Mutating a nanobody against a bacterial diphosphokinase

The target is 2-amino-4-hydroxy-6-hydroxymethyldihydropteridine diphosphokinase from a Xanthomonadales bacterium.

Target sequence: MTTATTTEPRYLLLLGSNSSPERKLDLAVAGLRRRFEGLQLSQREQSRAREGGDAPDYINQAALIRSELAPAALKLALRELEKDLGRRRPSPDPLLCPIDIDLIAQIEPRPVAFAPEDLADPVARRLCGELIGDLLPVLRGL

Starting nanobody, numbered sequentially along the chain: DVQLVESGGGLVQPGGSLRLSCAASESIFSKKPMAWYRQGPGEQRELVAVILSDGSTAYADSVKGRFTISRDNAKNMVYLLMSNLRPEDTAVYYCNRGELGPWGQGTQVTVSS

Here is the predicted structure of the unmutated complex.
């Protein structure tokens, strides 16, 4: 049950791909839209792969969604979406990430950081900041 | 408030099957997720399976390939089909709508060799 004073939790996600990234992000966004309410998207930004070596550049995109799922159940659903889009664990090619959908934080009803290390990256900060503005420093200080 | 009533548990042999049912007192058609949890003796309640309004599903690793969650929105029902049951599946099983709302009494599943 949802009322005007009670809202579904709101979650911040960070999407990434370095394997046909525009296409994979399009598919991930479509998957999120089918599964969750309130989808909002940042722009996309290219970045260099953290692992170095010959890994292709990433394209990243932040997203907001609403869901009544608790964080553990939400992670399980997101992991299944990654699998549907070609993600394997362990990866058959360590240089390629077909899709990565990280649960970064809960924004509502209150801020809770789940992956503060991801917000150390300037690209992640810019993209997430587009969606959550003044809450970005709050999440980084948690 | 949503009331959830679990049923369909029982005593079953290893390798056997059971279908659990969860009756909701209100419609679950408003794009709400539904989930099954279980709690073994002396253990914390753990997530087993999730089904979203679009029918997509996800499962805990311990049950993947053996359990199937489904829903019938016309009947306000959620189901858990359990196959190839093992003694470690022995638990009280609960359905719930995410983390919101109260827990029902659950339904006992006992897998005994």
């Amino acid at each position: 049950m949802t009322t005007a004073t009670t809202t579904e939790p709101r979650y911040l996600l960070l999407l990434g791909s370095n394997s046909s990234p525009e296409r994979k992000l399009d598919l991930a966004v479509a998957g999120l839209r089918r599964r969750f309410e309130g989808l909002q998207l940042s722009q996309r930004e290219q970045s260099r792969a953290r692992e170095g070596g010959d890994a292709p550049d990433y394209i990243n995109q932040a997203a907001l969604i609403r869901s009544e799922l608790a964080p553990a159940a939400l992670k399980l659903a997101l992991r299944e979406l990654e699998k549907d889009l070609g993600r394997r664990r362990p990866s058959p090619d360590p240089l390629l990430c077909p899709i990565d959908i990280d649960l970064i934080a809960q924004i509502e009803p209150r801020p809770v950081a789940f992956a503060p290390e991801d917000l150390a990256d300037p690209v992640a900060r810019r993209l997430c900041g587009e969606l959550i503005g003044d809450l970005l420093p709050v999440l980084r200080g948690l | 408030d949503v009331q959830l009533v679990e049923s369909g548990g029982g005593l079953v042999q290893p390798g056997g099957s059971l279908r659990l049912s969860c009756a909701a007192s209100e419609s679950i058609f408003s794009k709400k997720p539904m989930a099954w949890y279980r709690q073994g003796p002396g253990e914390q309640r753990e997530l087993v399976a999730v089904i979203l309004s679009d029918g997509s599903t996800a499962y805990a690793d311990s049950v993947k390939g053996r359990f199937t969650i489904s829903r019938d929105n016309a009947k306000n029902m959620v189901y858990l089909l359990m196959s190839n049951l093992r003694p470690e599946d022995t638990a009280v099983y609960y359905c719930n709508r995410g983390e919101l709302g109260p827990w029902g009494q659950g339904t006992q599943v006992t897998v005994s060799s």

Every structure and every change in binding described here is a computational prediction, unconfirmed by measurement.

Q: Binder R97, in CDR3, forms a salt bridge with target E68. How would you characterise the predicted outcome of R97N?

A: Impaired binding. The variant cannot be placed on the target with confidence, so its contacts are unknown. Asparagine is short and neutral, and losing the charge pair is the likely cost. The starting design remains the parent.

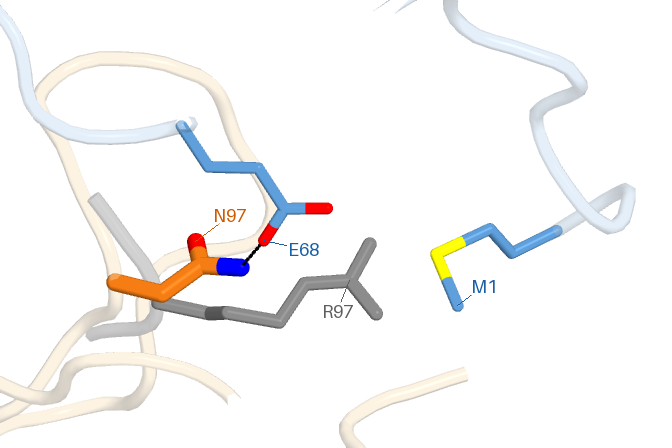
R97N near target M1 and E68, with the old side chain gray, the new one orange and target residues blue. Dashes in these pictures mark polar contacts in a single prediction; a bond that most other predictions lack is treated as absent in the text.

Q: Binder Y59, in CDR2, only grazes target L76. Does Y59H do anything to predicted binding?

A: Yes, it strengthens it. Histidine grazes L76 just as tyrosine does, so the contacts do not explain the gain. Y59H becomes the parent.

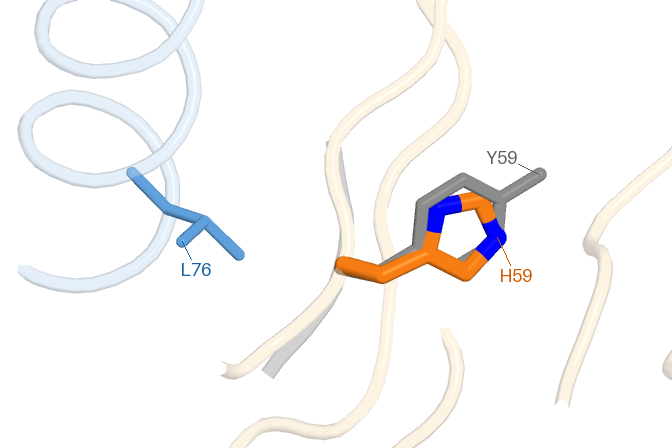
Y59H beside target L76.

Q: In the binder's CDR2, V50 rests against target L69 and S56 brushes target R35. Which is predicted to bind more tightly, the V50L and S56W double variant or the parent?

A: The parent, by far, and it stays. The variant has no reliable modelled placement. Both mutations add bulk and may crowd the interface, but their effects cannot be separated.

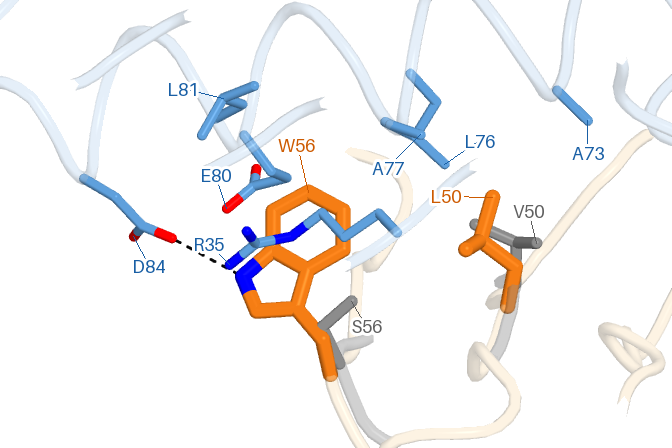
V50L and S56W among target R35, A73, L76, A77, E80, L81 and D84.

Q: Binder L52, in CDR2, lies against target R35, L69 and A77. Is the prediction for L52V a gain, a loss or no change?

A: A gain. Valine keeps only the contact with R35, while neighbouring binder S53 acquires a hydrogen bond to the R35 backbone. The smaller side chain may let the loop settle closer. L52V is carried forward.

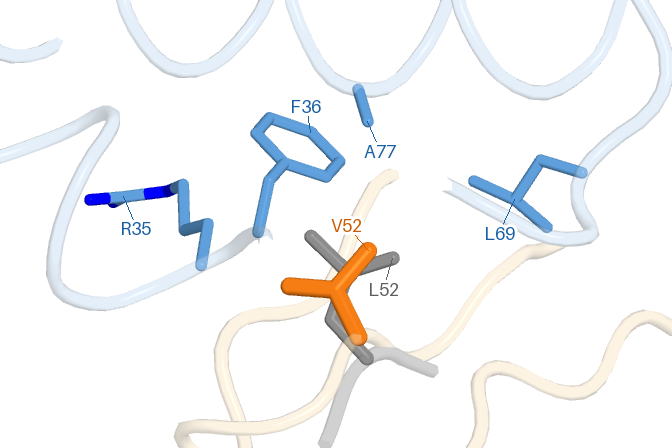
L52V with target R35, F36, L69 and A77.

Q: Binder D54, in CDR2, leans on target R34 and forms salt bridges with it and R35. What binding outcome would you expect from D54N?

A: Greatly impaired binding is predicted. Asparagine still touches both arginines, but the salt bridges are gone. Since it is nearly the same shape as aspartate, the negative charge appears to be what matters. The parent keeps D54.

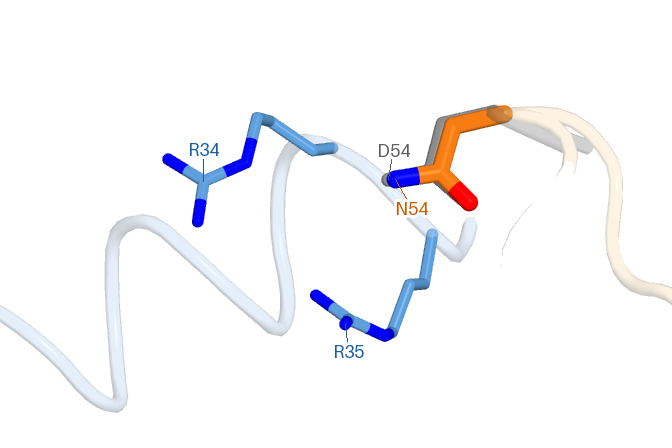
D54N facing target R34 and R35.

Q: Take the same aspartate, paired with target R34 and R35. Does D54F change predicted binding at all?

A: Yes, it weakens it sharply, and no dependable complex emerges. An aromatic ring can stack against arginine, but here it seems a poor substitute for an opposite charge. The mutation is dropped.

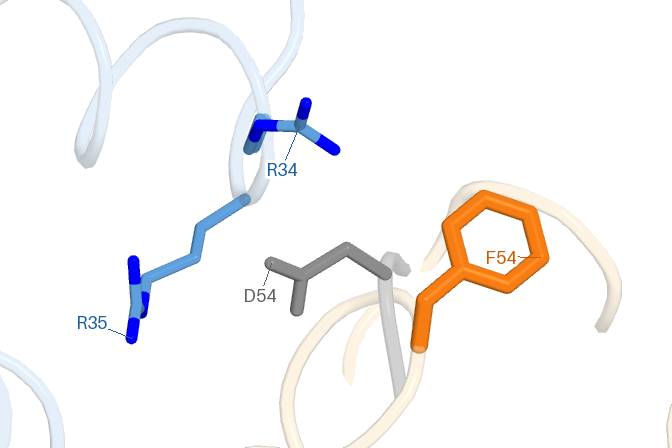
D54F beside target R34 and R35.

Q: Binder S53, in CDR2, hydrogen-bonds to the backbone of target R35. Between S53N and the parent, which is the tighter predicted binder?

A: The S53N variant, by a wide margin. N53 nestles against R35, and the two residues share a backbone-to-backbone hydrogen bond. This closer fit probably outweighs the loss of a salt bridge elsewhere, between binder D61 and target R79. S53N joins the parent.

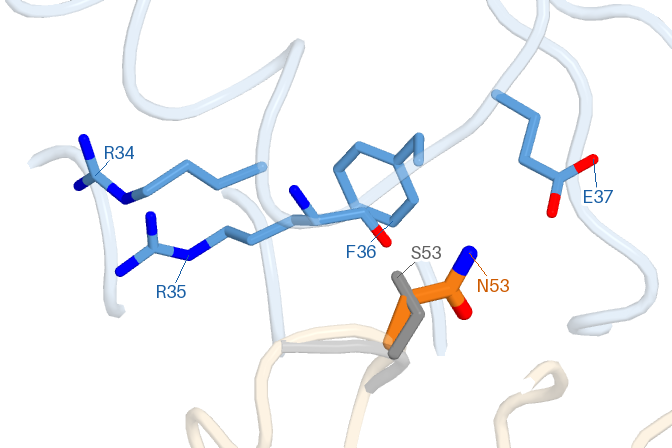
S53N alongside target R34, R35, F36 and E37.

Q: Binder S56 now hydrogen-bonds to target R35. Gain, loss or no change in computed binding from S56D?

A: A large loss. Aspartate touches R35 and forms salt bridges with both R34 and R35, yet binder V50 loses its contact with target A77. Perhaps a second acid competes with binder D54 for the arginines and shifts the loop. More salt bridges need not make a better design, and S56 stays.

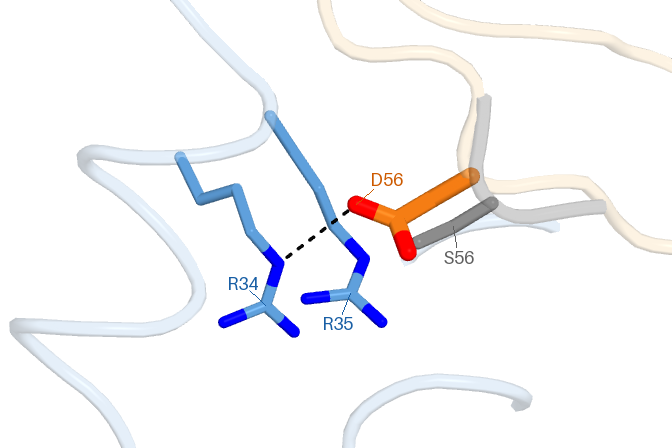
S56D with target R34 and R35.

Q: Binder N53 sits against target R35, their backbones hydrogen-bonded. How does N53D fare in the prediction?

A: Binding is severely impaired. Aspartate still touches R35, but the backbone bond disappears, as does the contact of binder V50 with target A77. The new charge lies close to target E37, so repulsion is a likely cause. The parent retains N53.

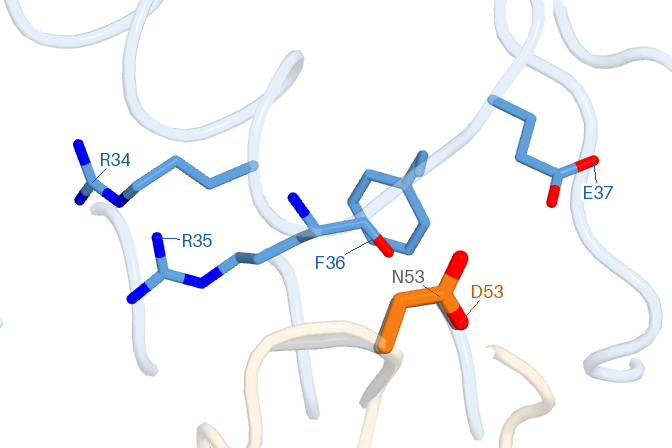
N53D near target R34, R35, F36 and E37.

Q: Binder L100, in CDR3, makes only glancing contact with target T6. Does L100R have any effect on predicted binding?

A: Not really, it's about neutral. Arginine skims target P9 and E68 without forming a salt bridge, which suggests that this position is too peripheral to matter much. L100 is kept.

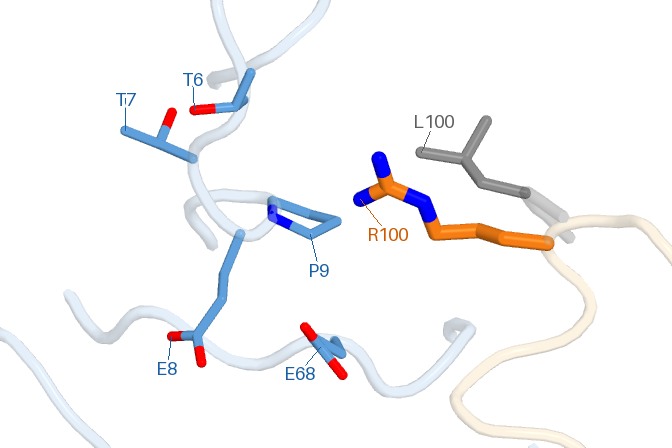
L100R near target T6, T7, E8, P9 and E68.

Q: Binder V52 touches target R35, and binder D54 contacts and pairs its charge with R34 and R35. Compare the V52E and D54Y double variant with the parent: which should bind more tightly?

A: The parent is predicted to be far tighter and is retained. The variant's position on the target is uncertain. Losing D54 could be enough, given the earlier substitutions there, so we learn little about V52E itself.

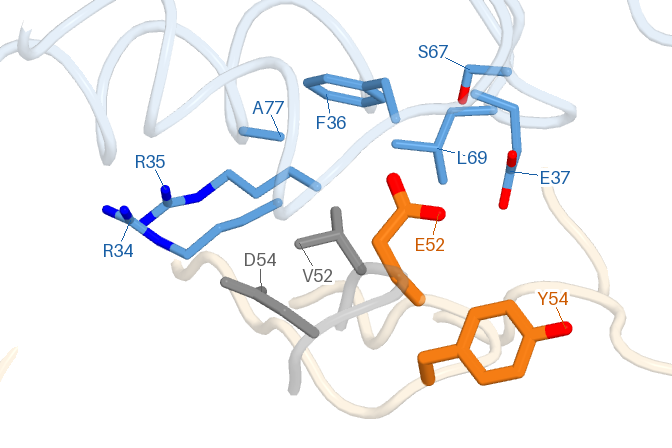
V52E and D54Y among target R34, R35, F36, E37, S67, L69 and A77.

Q: Return to binder S56 and its hydrogen bond with target R35. Does the model give a gain, a loss or no change for S56Y?

A: A large loss, despite many new contacts. Tyrosine lies against target R35 and E80 and hydrogen-bonds to D84 and the backbones of E80 and L81. Binder P33 also meets target E68, and binder K64 pairs with E80.

However, binder V50 leaves target A77, binder N53 loses its backbone bond to R35, and binder D54 loses its salt bridge to R34. The ring seems to lever CDR2 out of place. Every replacement for S56 so far is larger than serine, so space may be the shared problem. The parent is unchanged.

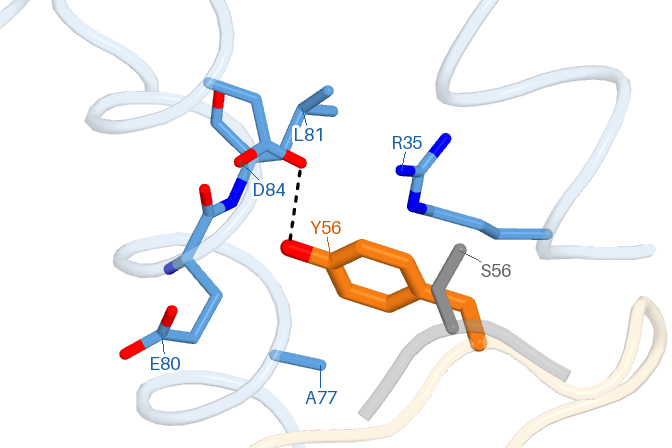
S56Y with target R35, A77, E80, L81 and D84.

Q: Binder N53 lies against target R35 with a backbone hydrogen bond, while binder R97 touches target E68 and forms a salt bridge with it. Characterise the predicted outcome of N53Q together with R97N.

A: Heavily impaired binding. Q53 trades R35 for a hydrogen bond to target E37. N97 still touches E68 and gains a backbone-to-backbone bond with target A70, but the salt bridge is lost. Binder D61 pairs with target R79, which also comes near the like-charged binder K64. R97N is unfavourable alone, and the share due to N53Q is unclear. Neither is kept.

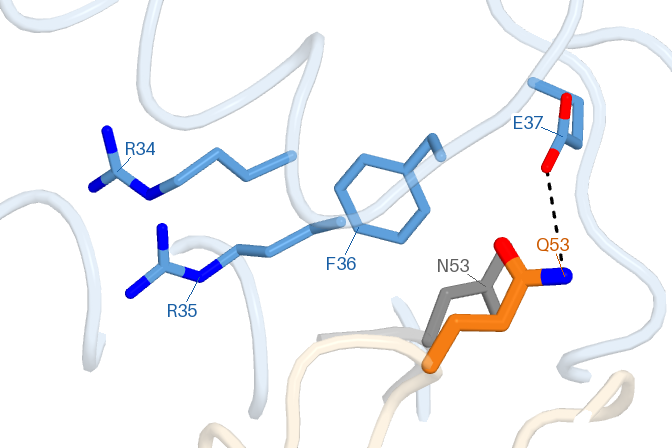
N53Q beside target R34, R35, F36 and E37.

Q: Binder V52 contacts only target R35. Does V52F do anything to modelled binding?

A: Yes, it weakens it greatly. Phenylalanine reaches target R35, F36, L69 and A77, and binder K64 pairs with target E80. But binder V50 comes away from target L76 and A77, and binder N53 loses its backbone bond. Valine also outperforms leucine here, so bulk probably props the interface open. V52 stays.

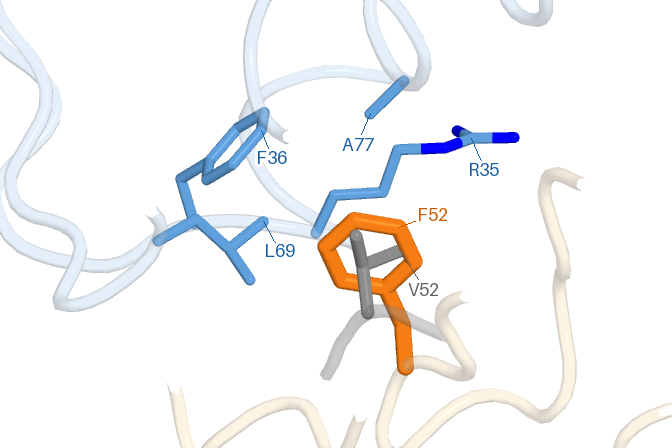
V52F against target R35, F36, L69 and A77.

Q: In the binder's CDR3, G98 brushes target E68 and A70, and G101 has no persistent target contact. Which is computed to bind more tightly, the parent or the variant with G98N and G101D?

A: The double variant. N98 brushes the same residues and D101 makes no lasting contact, so the interface offers no explanation. Replacing glycines may stiffen the loop, but neither mutation can be credited individually. Both enter the parent.

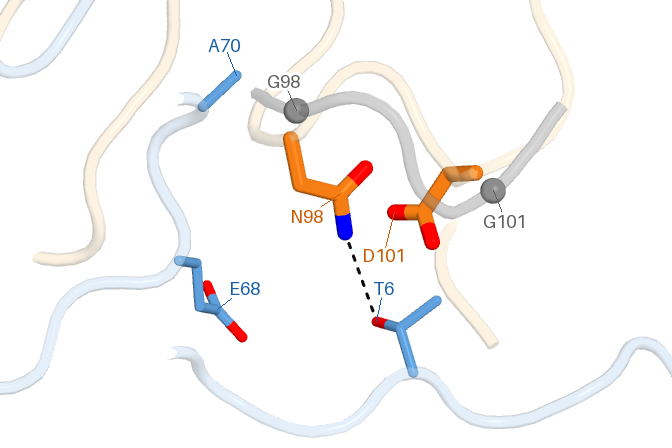
G98N and G101D near target T6, E68 and A70.

Q: Binder T57, in CDR2, lightly touches target E80. Predicted gain, loss or no change from T57V?

A: Essentially no change. Valine touches E80 just as lightly, and binder S56 gains some packing against target R35. The threonine hydroxyl apparently contributes little. The parent keeps T57.

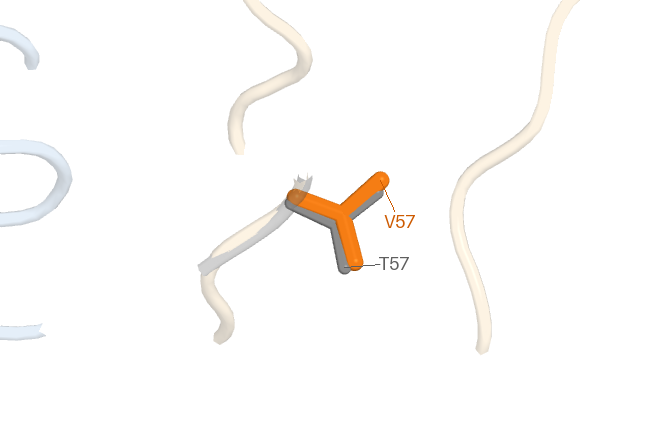
T57V, with no target residue close enough to be drawn.

Q: Binder P102, in CDR3, has no sustained contact with the target. How would you describe the predicted outcome of P102S?

A: Impaired binding. Serine makes no sustained contact either, so any cause is probably indirect, such as proline helping to hold the shape of the loop. P102 is retained.

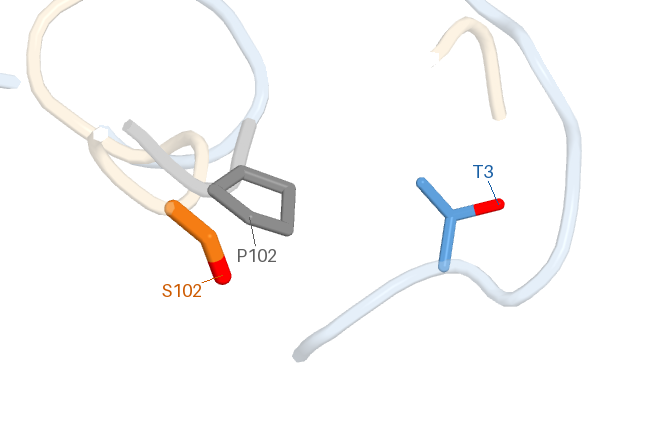
P102S with target T3.

Q: Binder R97 still lies against target E68 in a salt bridge. Does R97H make any difference to predicted binding?

A: Yes, it weakens it. Histidine, shorter and mostly uncharged, touches E68 without the salt bridge. Binder K32 pairs with E68 instead and binder D54 pairs with target R35, but binder V50 loses target A73 and binder N53 loses its backbone bond to R35. As with asparagine, arginine's reach and charge seem hard to replace. R97 stays.

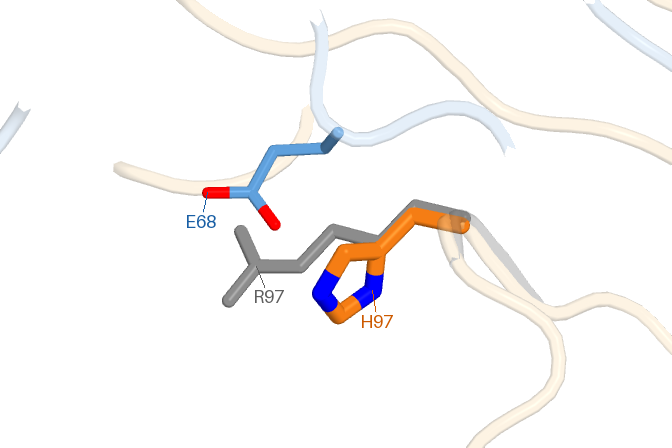
R97H facing target E68.

The best design overall carries L52V, S53N, Y59H, G98N and G101D. It is predicted to bind far better than the starting nanobody, with a confidently modelled interface.

Final sequence: DVQLVESGGGLVQPGGSLRLSCAASESIFSKKPMAWYRQGPGEQRELVAVIVNDGSTAHADSVKGRFTISRDNAKNMVYLLMSNLRPEDTAVYYCNRNELDPWGQGTQVTVSS

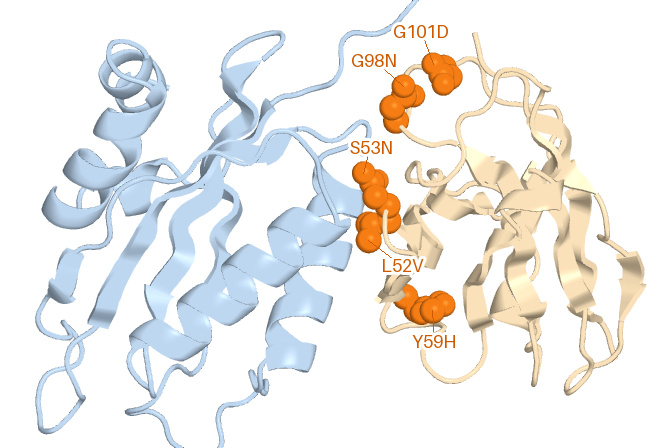
The whole final complex, with the target pale blue, the binder pale orange and side chains that differ from the start as orange spheres.

So what does this target want? At its helical residues R34 and R35, the predictions favor a closely fitted CDR2. That means a compact valine at binder position 52, an acid at 54 to pair with the arginines, and a small serine at 56 to hydrogen-bond with R35. At 53 they favor a neutral asparagine, which in the final model bonds to both the R35 backbone and target E37.

Next to this, the target's nonpolar patch of L69, A72, A73, L76 and A77 is covered by binder P33, L47, V50 and A58, although none of these is tested alone. On the target's neighbouring loop, E68 is best met by an arginine at binder position 97. The predictions also favor H59, P102 and the N98 and D101 pair, for reasons the contacts leave open, while the swaps tried at 57 and 100 matter little.

They disfavor bulk at binder positions 52 and 56, an added acid at 53 or 56, and removing the charge at 54 or 97. New contacts tend to be a poor trade when they cost V50 its seat on the target helix or N53 its backbone bond to target R35.